# Side-chain swaps in a nanobody against a bacterial DUF3601 domain-containing protein

Target, a bacterial DUF3601 domain-containing protein: MSRFEVGKCYRVKKSFTALRDKFETGELLTYKESAYSRYDGITGHIFRDETPSTRVWDIYDGDTPDFGDLFEEVR

Starting binder, a nanobody: DVQLVESGGGVVQPGGSLRLSCVASGYILFIIAMGWYRQAPGKEREKVAHIIIRRPPEYADSAKGRFTISRDESKNTVYLQMNSLRPEDTAAYYCRAFDILFFQNYWGQGTLVTVSS

A model of the two together, with the target as the first chain:
Amino acid sequence: MSRFEVGKCYRVKKSFTALRDKFETGELLTYKESAYSRYDGITGHIFRDETPSTRVWDIYDGDTPDFGDLFEEVR
Amino acid sequence: DVQLVESGGGVVQPGGSLRLSCVASGYILFIIAMGWYRQAPGKEREKVAHIIIRRPPEYADSAKGRFTISRDESKNTVYLQMNSLRPEDTAAYYCRAFDILFFQNYWGQGTLVTVSS
Repeated sequence: MSRFEVGKCYRVKKSFTALRDKFETGELLTYKESAYSRYDGITGHIFRDETPSTRVWDIYDGDTPDFGDLFEEVR
Repeated sequence: DVQLVESGGGVVQPGGSLRLSCVASGYILFIIAMGWYRQAPGKEREKVAHIIIRRPPEYADSAKGRFTISRDESKNTVYLQMNSLRPEDTAAYYCRAFDILFFQNYWGQGTLVTVSS
């Protein structure tokens, strides 16, 4: 189950690189949706940044990242 | 949109070789994976091999040691070199491309491979 809520804004807590996109500390992102590719074993969490451009945080099957280490909800 | 065109299928004897090609065109900037899948009559489509960018190629057990997938990024083309072909490799072979931006698969029309004496 995703921890993200549609339309909510999140701040990147520490920099990391996904398969295509980079996420830098302090960036503000609005959560849009999640999707899964069964052919690649990848879950994508899809965001819109401030420019606005689409950012995808992709997670490979078997990876167990801590969402709270990377993102925080903005009040 | 993305279009995929396969080529290189045909009829070969057991032990023979074929090289499949798949050219991607259209809106391809966000394609992060390409691969080959096959479907024999009466069977489900199955993975043969694929490449995700910046990751090593992956192969089905039935393909390991005999097939090699490679990608020419300058031509937006993926290849499948098939060696030591067996009758059970007979199938329609489909190219797949995956768009990370829209989380969408694209499939080619397929190219037929028949391994028969």

The site spans target strands carrying Ala35 to Ser37, Gly44, Val56 and Tyr60, and loops carrying Leu19, Arg20, Tyr39 and Asp40. The binder's CDR1 and CDR2 meet the Leu19–Arg20 loop, while CDR3 lies across the strands and joins framework Tyr37 and Trp107 around target Tyr39.

All structures and outcomes here are a model's predictions, not laboratory measurements. Numbering is sequential along each chain, not by an antibody scheme, and residues are the binder's unless marked as the target's. Each variant is built on and compared with the parent, the best design so far.

## R54K and F103Y

On this prediction, R54K with F103Y would make binding much weaker. In CDR2, Arg54 hydrogen-bonds to the backbone of target Ala18 and Leu19 and rests against Leu19; lysine keeps only the Leu19 bond. In CDR3, Tyr103 gains a hydrogen bond to the backbone of target Gly44 but loses the contact Phe103 makes with target Ser37. Either swap could be responsible, and neither is kept.

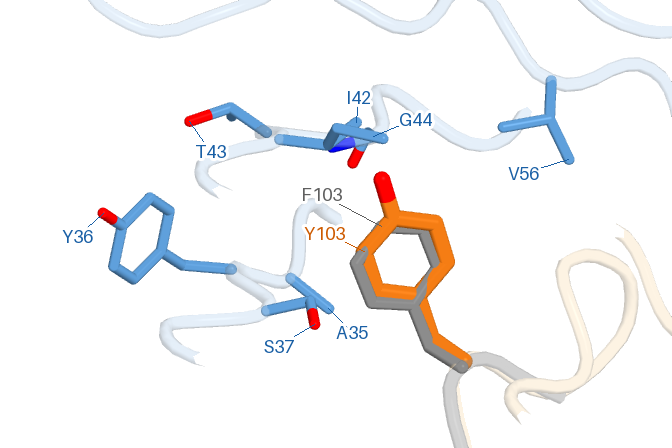
F103Y beside target Ala35, Tyr36, Ser37 and Gly44, with the old side chain gray, the new one orange and target residues blue. The close-ups each come from a single predicted structure, whose polar contacts are dashed; the text goes by what most predictions agree on, which may be fewer bonds.

## F30N and I100V

The sequence containing F30N and I100V is predicted to bind more tightly. Asn30 in CDR1 touches target Arg20 as phenylalanine did, but offers a polar amide that may suit the charged neighbor better. Val100 in CDR3 keeps target Arg20 and releases target Val56, while Ile52 leaves target Leu19. The credit cannot be divided, and the pair enters the parent.

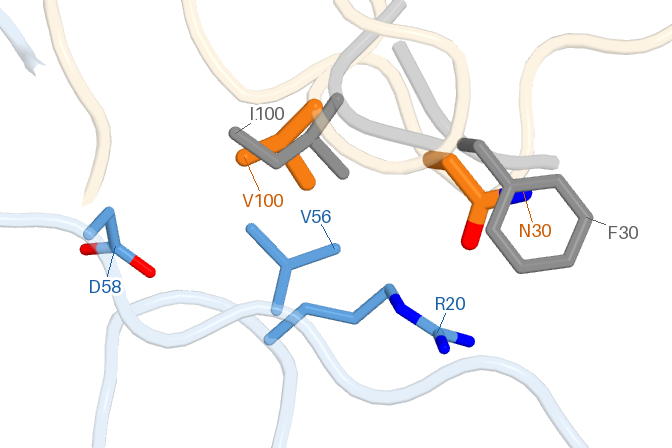
I100V and F30N with target Arg20, Val56 and Asp58.

## L29F and N105D

If L29F and N105D were made, binding would probably be compromised. Neither residue at CDR1 position 29 holds a lasting contact, and Asp105 in CDR3 meets target Tyr39 as asparagine does. Ile52 regains target Leu19 and Arg96 adds a hydrogen bond to target Ser37, so the contacts do not explain the loss. The parent stands.

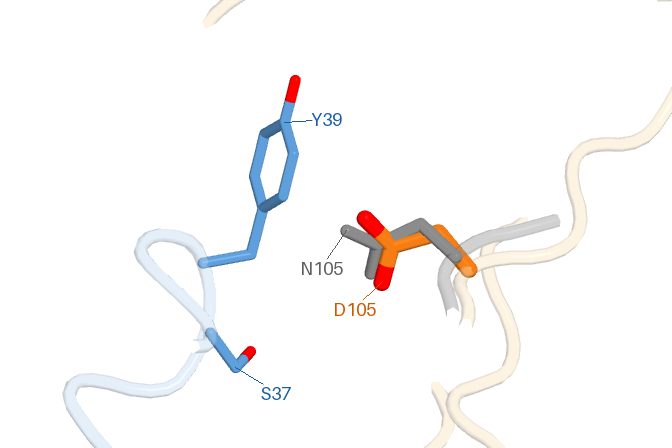
N105D with target Ser37 and Tyr39.

## N30Q

The predicted affinity conferred by N30Q trails the parent's by a wide margin. Asn30 sits against target Arg20, whereas the glutamine variant cannot be placed reliably on the target. Both side chains are amides, so the extra length is the likely difficulty. Asn30 stays.

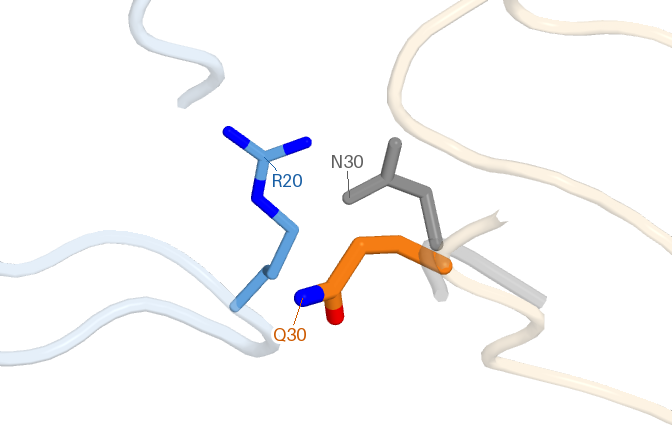
N30Q beside target Arg20.

## N30D and F98W

With N30D and F98W, modelled binding is greatly diminished. The parent sets Asn30 against target Arg20 and CDR3 Phe98 against target Ser37 and Asp40; the variant has no dependable binding geometry. Aspartate could in principle pair with arginine, while tryptophan may crowd its site, but their effects are not separated. Both are dropped.

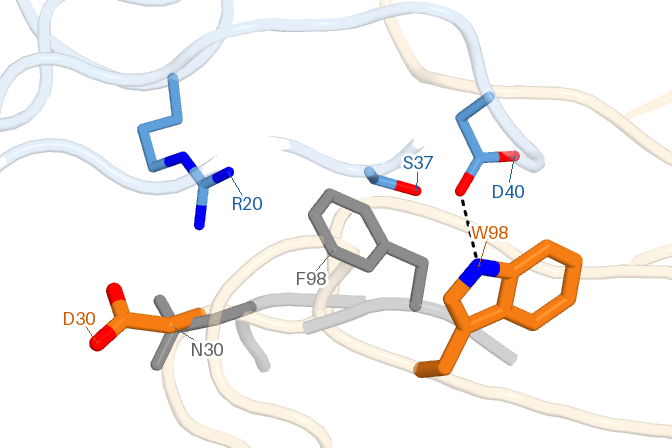
F98W and N30D with target Arg20, Ser37 and Asp40.

## I32V, R54G, F102T and N105T

For the variant with I32V, R54G, F102T and N105T, the computed strength of binding persists at about the parent's level. Val32 in CDR1 and Thr105 only graze target Leu19 and Tyr39, respectively, where their predecessors sit firmly. Gly54 gives up the arginine's backbone bonds, CDR3 position 102 stays clear of the target, and Arg96 gains a hydrogen bond to target Ser37. Arg54 thus seems dispensable, although gains and losses may cancel. The parent is unchanged.

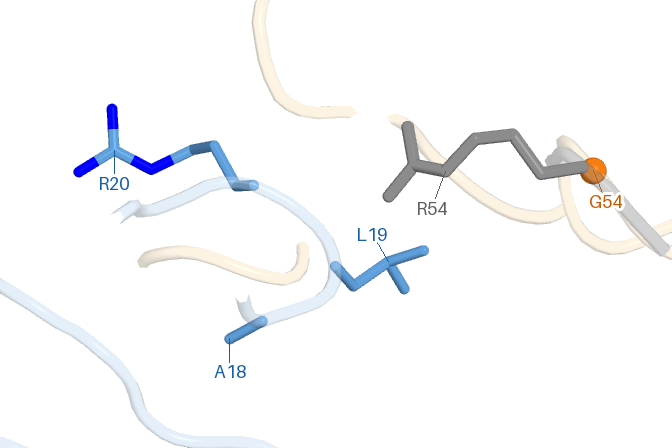
R54G beside target Ala18, Leu19 and Arg20.

## F98V and N105G

On this prediction, F98V with N105G would weaken binding sharply. Phe98 covers target Ser37 and Asp40, and Asn105 meets target Tyr39; with both cut back, the model finds no convincing complex. Lost surface or a floppier CDR3 could account for this. Neither swap is retained.

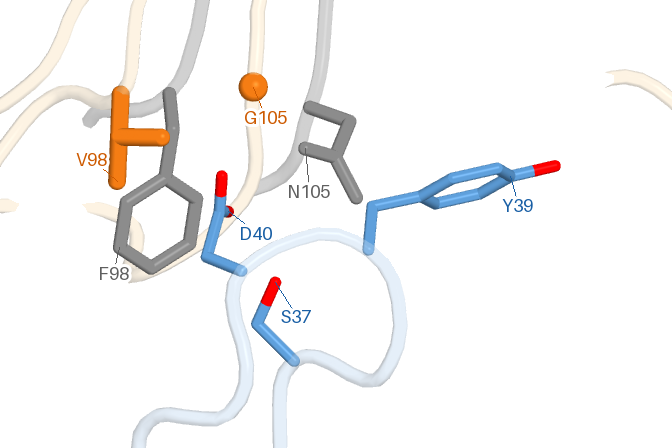
F98V and N105G with target Ser37, Tyr39 and Asp40.

## F103V

The sequence containing F103V is expected to bind far more loosely. Phe103 spreads over target Ala35, Tyr36, Ser37, Ile42, Gly44 and Val56, and its replacement leaves the binder's placement uncertain. Glycine leaves room on a strand's surface for a flat ring, which valine is probably too short to fill. Phe103 remains.

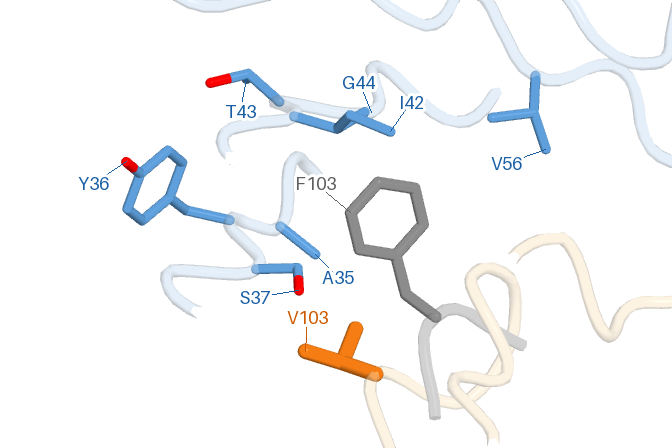
F103V over target Ala35, Tyr36, Ser37, Ile42, Gly44 and Val56.

## I32V

If I32V were made alone, binding would probably be improved. Valine preserves the hydrophobic contact with target Leu19, and Ile52 now reaches that leucine too. Arg54 loses its own side-chain contact there and its bond to target Ala18. Removing a methyl group may let the loops settle more comfortably around the leucine. Val32 joins the parent.

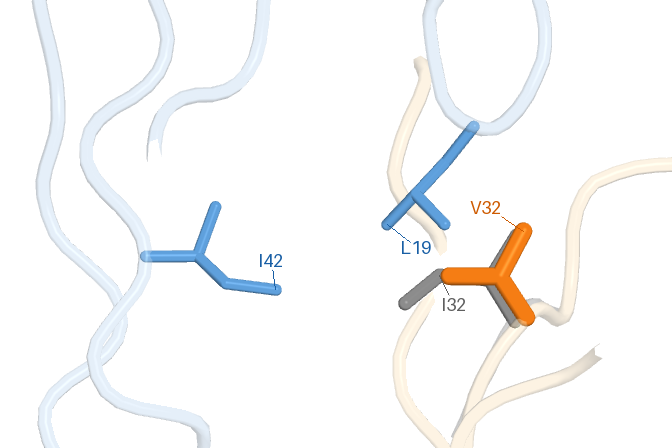
I32V with target Leu19 and Ile42.

## I52L and R54G

The modelled affinity conferred by I52L and R54G trails that of the parent. In CDR2, Leu52 keeps target Tyr60 but trades target Leu19 for Ile42, and Gly54 loses the bond to that leucine's backbone. His50 gains a hydrogen bond to target Asp40, apparently too little to offset the looser hold on the Leu19 loop. The pair is set aside.

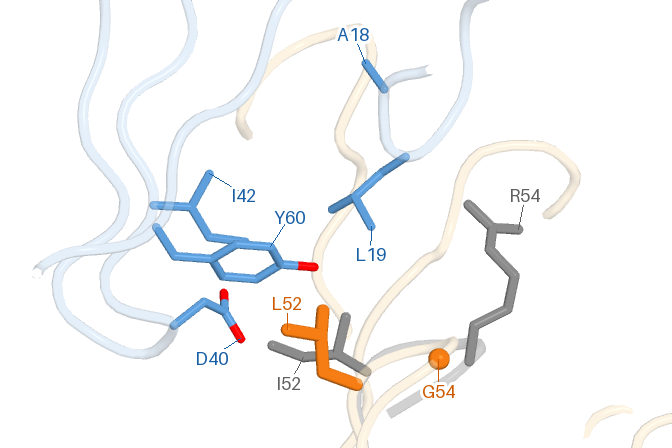
I52L and R54G with target Ala18, Leu19, Asp40, Ile42 and Tyr60.

## A33D, R54S, V100Y and L101G

With A33D, R54S, V100Y and L101G, predicted binding is severely diminished. In the parent, CDR1 Ala33 brushes target Asp40, Arg54 bonds to target Leu19, Val100 and Leu101 meet target Arg20, and Leu101 also reaches target Thr54. The variant yields no trustworthy arrangement. Like charges near target Asp40, tyrosine's bulk and the missing leucine are all plausible causes. None of the swaps is kept.

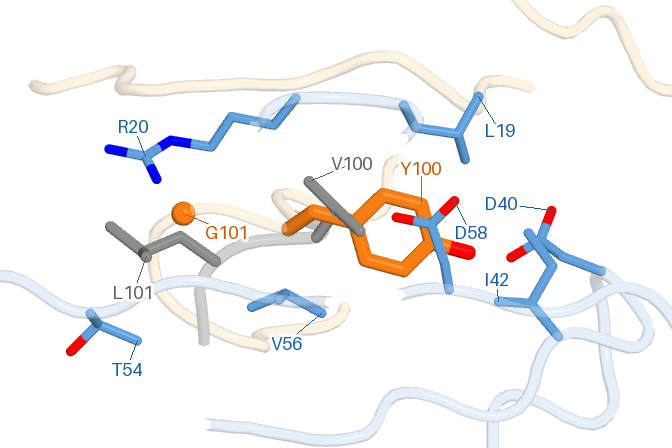
V100Y and L101G, with the variant laid onto the parent's pose, near target Leu19, Arg20, Thr54, Val56 and Asp58.

## N30L

For the N30L variant, the expected strength of binding shrinks markedly. In the current parent, Asn30 both touches and hydrogen-bonds to target Arg20. Leucine keeps the contact but cannot make the bond, and Leu101 also leaves that arginine, although Arg54 recovers its earlier contacts. A small polar side chain appears to suit this position, and Asn30 stays.

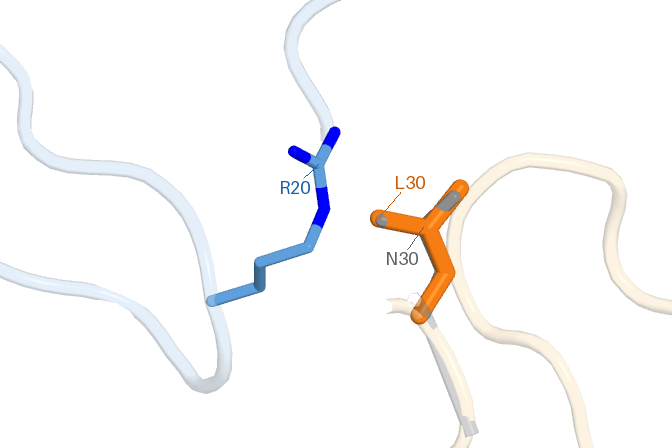
N30L beside target Arg20.

## N30D, R55D, F98Y and N105G

On this prediction, N30D, R55D, F98Y and N105G together would make binding much weaker. They alter the residues facing target Arg20, Tyr60, Ser37 with Asp40, and Tyr39, respectively, and no reliable complex emerges. The charge reversal at CDR2 position 55 may be unwelcome on an aspartate-rich site, but no single cause is isolated. The parent stands.

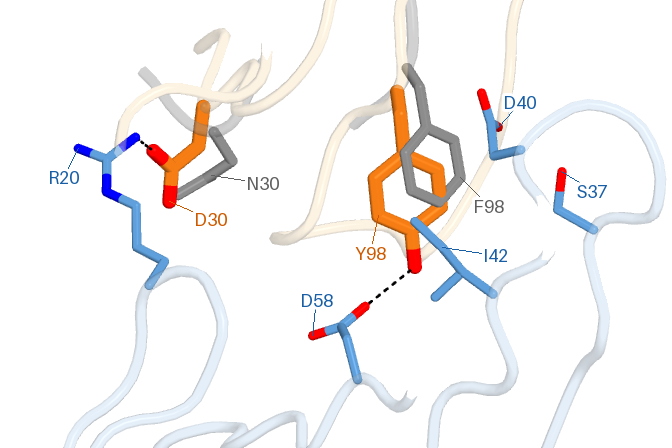
F98Y and N30D with target Arg20, Ser37, Asp40, Ile42 and Asp58.

## I52L

The sequence containing I52L alone is predicted to bind far more loosely. Leu52 keeps target Tyr60 but exchanges the hydrophobic target Leu19 for Asp40. Leu101 loses target Arg20 and Phe103 loses target Val56, while Arg54 regains its bond to target Ala18. The penalty exceeds that seen alongside R54G, suggesting that leucine fits better when position 54 is glycine. The swap is not adopted.

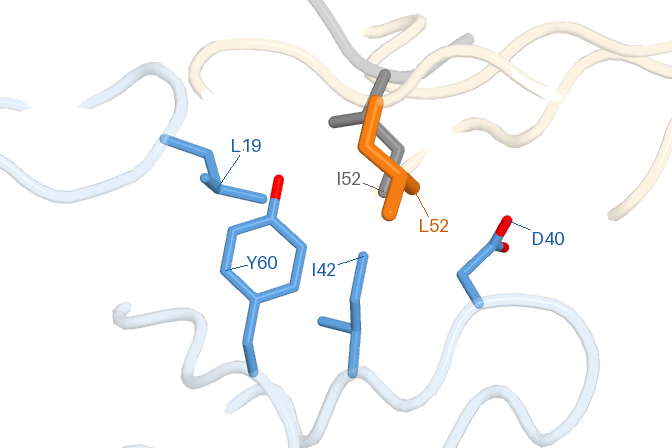
I52L with target Leu19, Asp40, Ile42 and Tyr60.

## R55M

If R55M were made, binding would probably be compromised. Methionine lies against target Tyr60 as arginine does; Phe103 loses target Val56, and Arg54 regains its bond to target Ala18. Arginine's positive charge may favor the aromatic ring or the site's acidic residues in a way methionine cannot. Arg55 is retained.

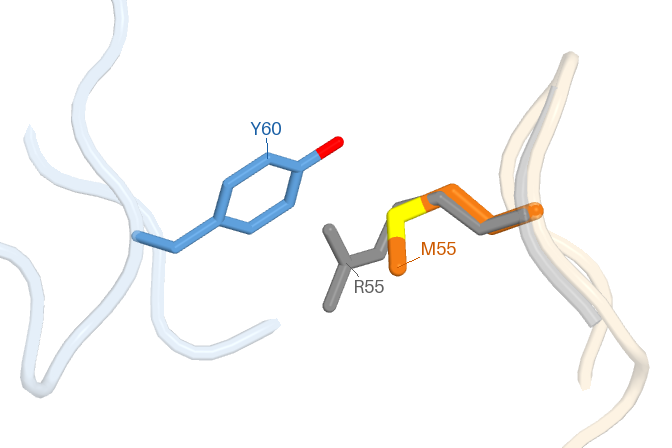
R55M beside target Tyr60.

## I52L, I53E, R54G and P57I

The predicted affinity conferred by I52L, I53E, R54G and P57I exceeds that of the parent. Where Ile53 only grazes target Leu19, Glu53 forms a salt bridge with target Arg20 and a backbone hydrogen bond to target Tyr60. Leu52 leaves target Leu19 and meets target Asp40, Ile42 and Tyr60. Gly54 gives up its backbone bond, and position 57 remains out of contact.

Elsewhere, Leu29 gains a backbone hydrogen bond to target Arg20, His50 bonds to target Asp40, and Val100 reaches target Leu19. Asn30 loses its hydrogen bond and Leu101 leaves target Thr54. Since I52L with R54G is unfavorable on this same parent, the gain depends on adding I53E, P57I or both, with the salt bridge the likelier explanation. All four swaps are carried forward.

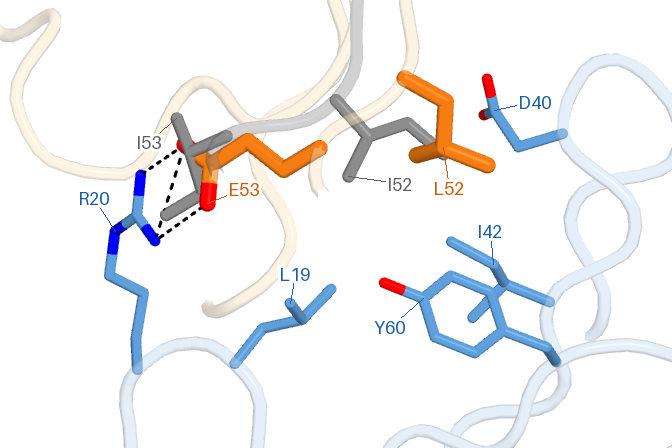
I52L and I53E with target Leu19, Arg20, Asp40, Ile42 and Tyr60.

## The resulting design

The best design overall carries F30N, I32V, I52L, I53E, R54G, P57I and I100V. Its interface is modelled with confidence, and it is predicted to bind far better than the starting nanobody.

Final sequence: DVQLVESGGGVVQPGGSLRLSCVASGYILNIVAMGWYRQAPGKEREKVAHILEGRPIEYADSAKGRFTISRDESKNTVYLQMNSLRPEDTAAYYCRAFDVLFFQNYWGQGTLVTVSS

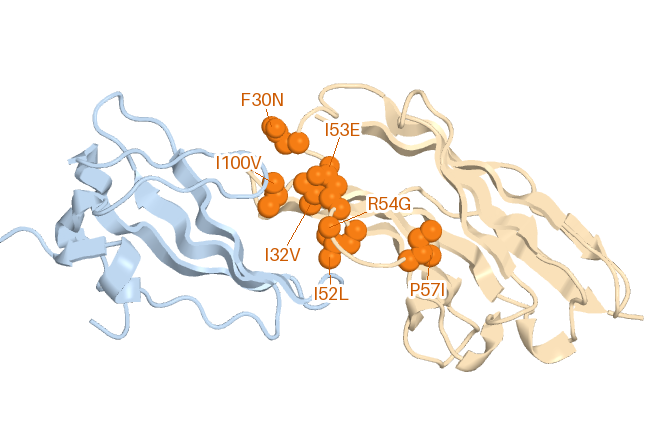
The whole final complex, with the target pale blue, the binder pale orange and side chains that differ from the start as orange spheres.

## What the target wants from a binder

The predictions favor a phenylalanine ring at position 103 over the target's strands, with Phe98 against target Ser37 and Asp40. Around target Arg20 they favor a small, neutral amide at 30 and an acid at 53, supported by Val100, Leu101 and the backbone of Leu29 and Ile31. Target Leu19 suits compact hydrophobic partners such as Val32, and target Tyr60 suits arginine at 55. Tyr37, Arg96, Asn105 and Trp107 surround target Tyr39, while His50 and Arg96 engage target Asp40.

The predictions disfavor valine at 103, glutamine or leucine at 30, and methionine at 55. Every variant altering Phe98 also fares poorly, though always with other swaps present. Leucine at 52 is disfavored alone, and is favored only as part of the CDR2 combination with Glu53, Gly54 and Ile57.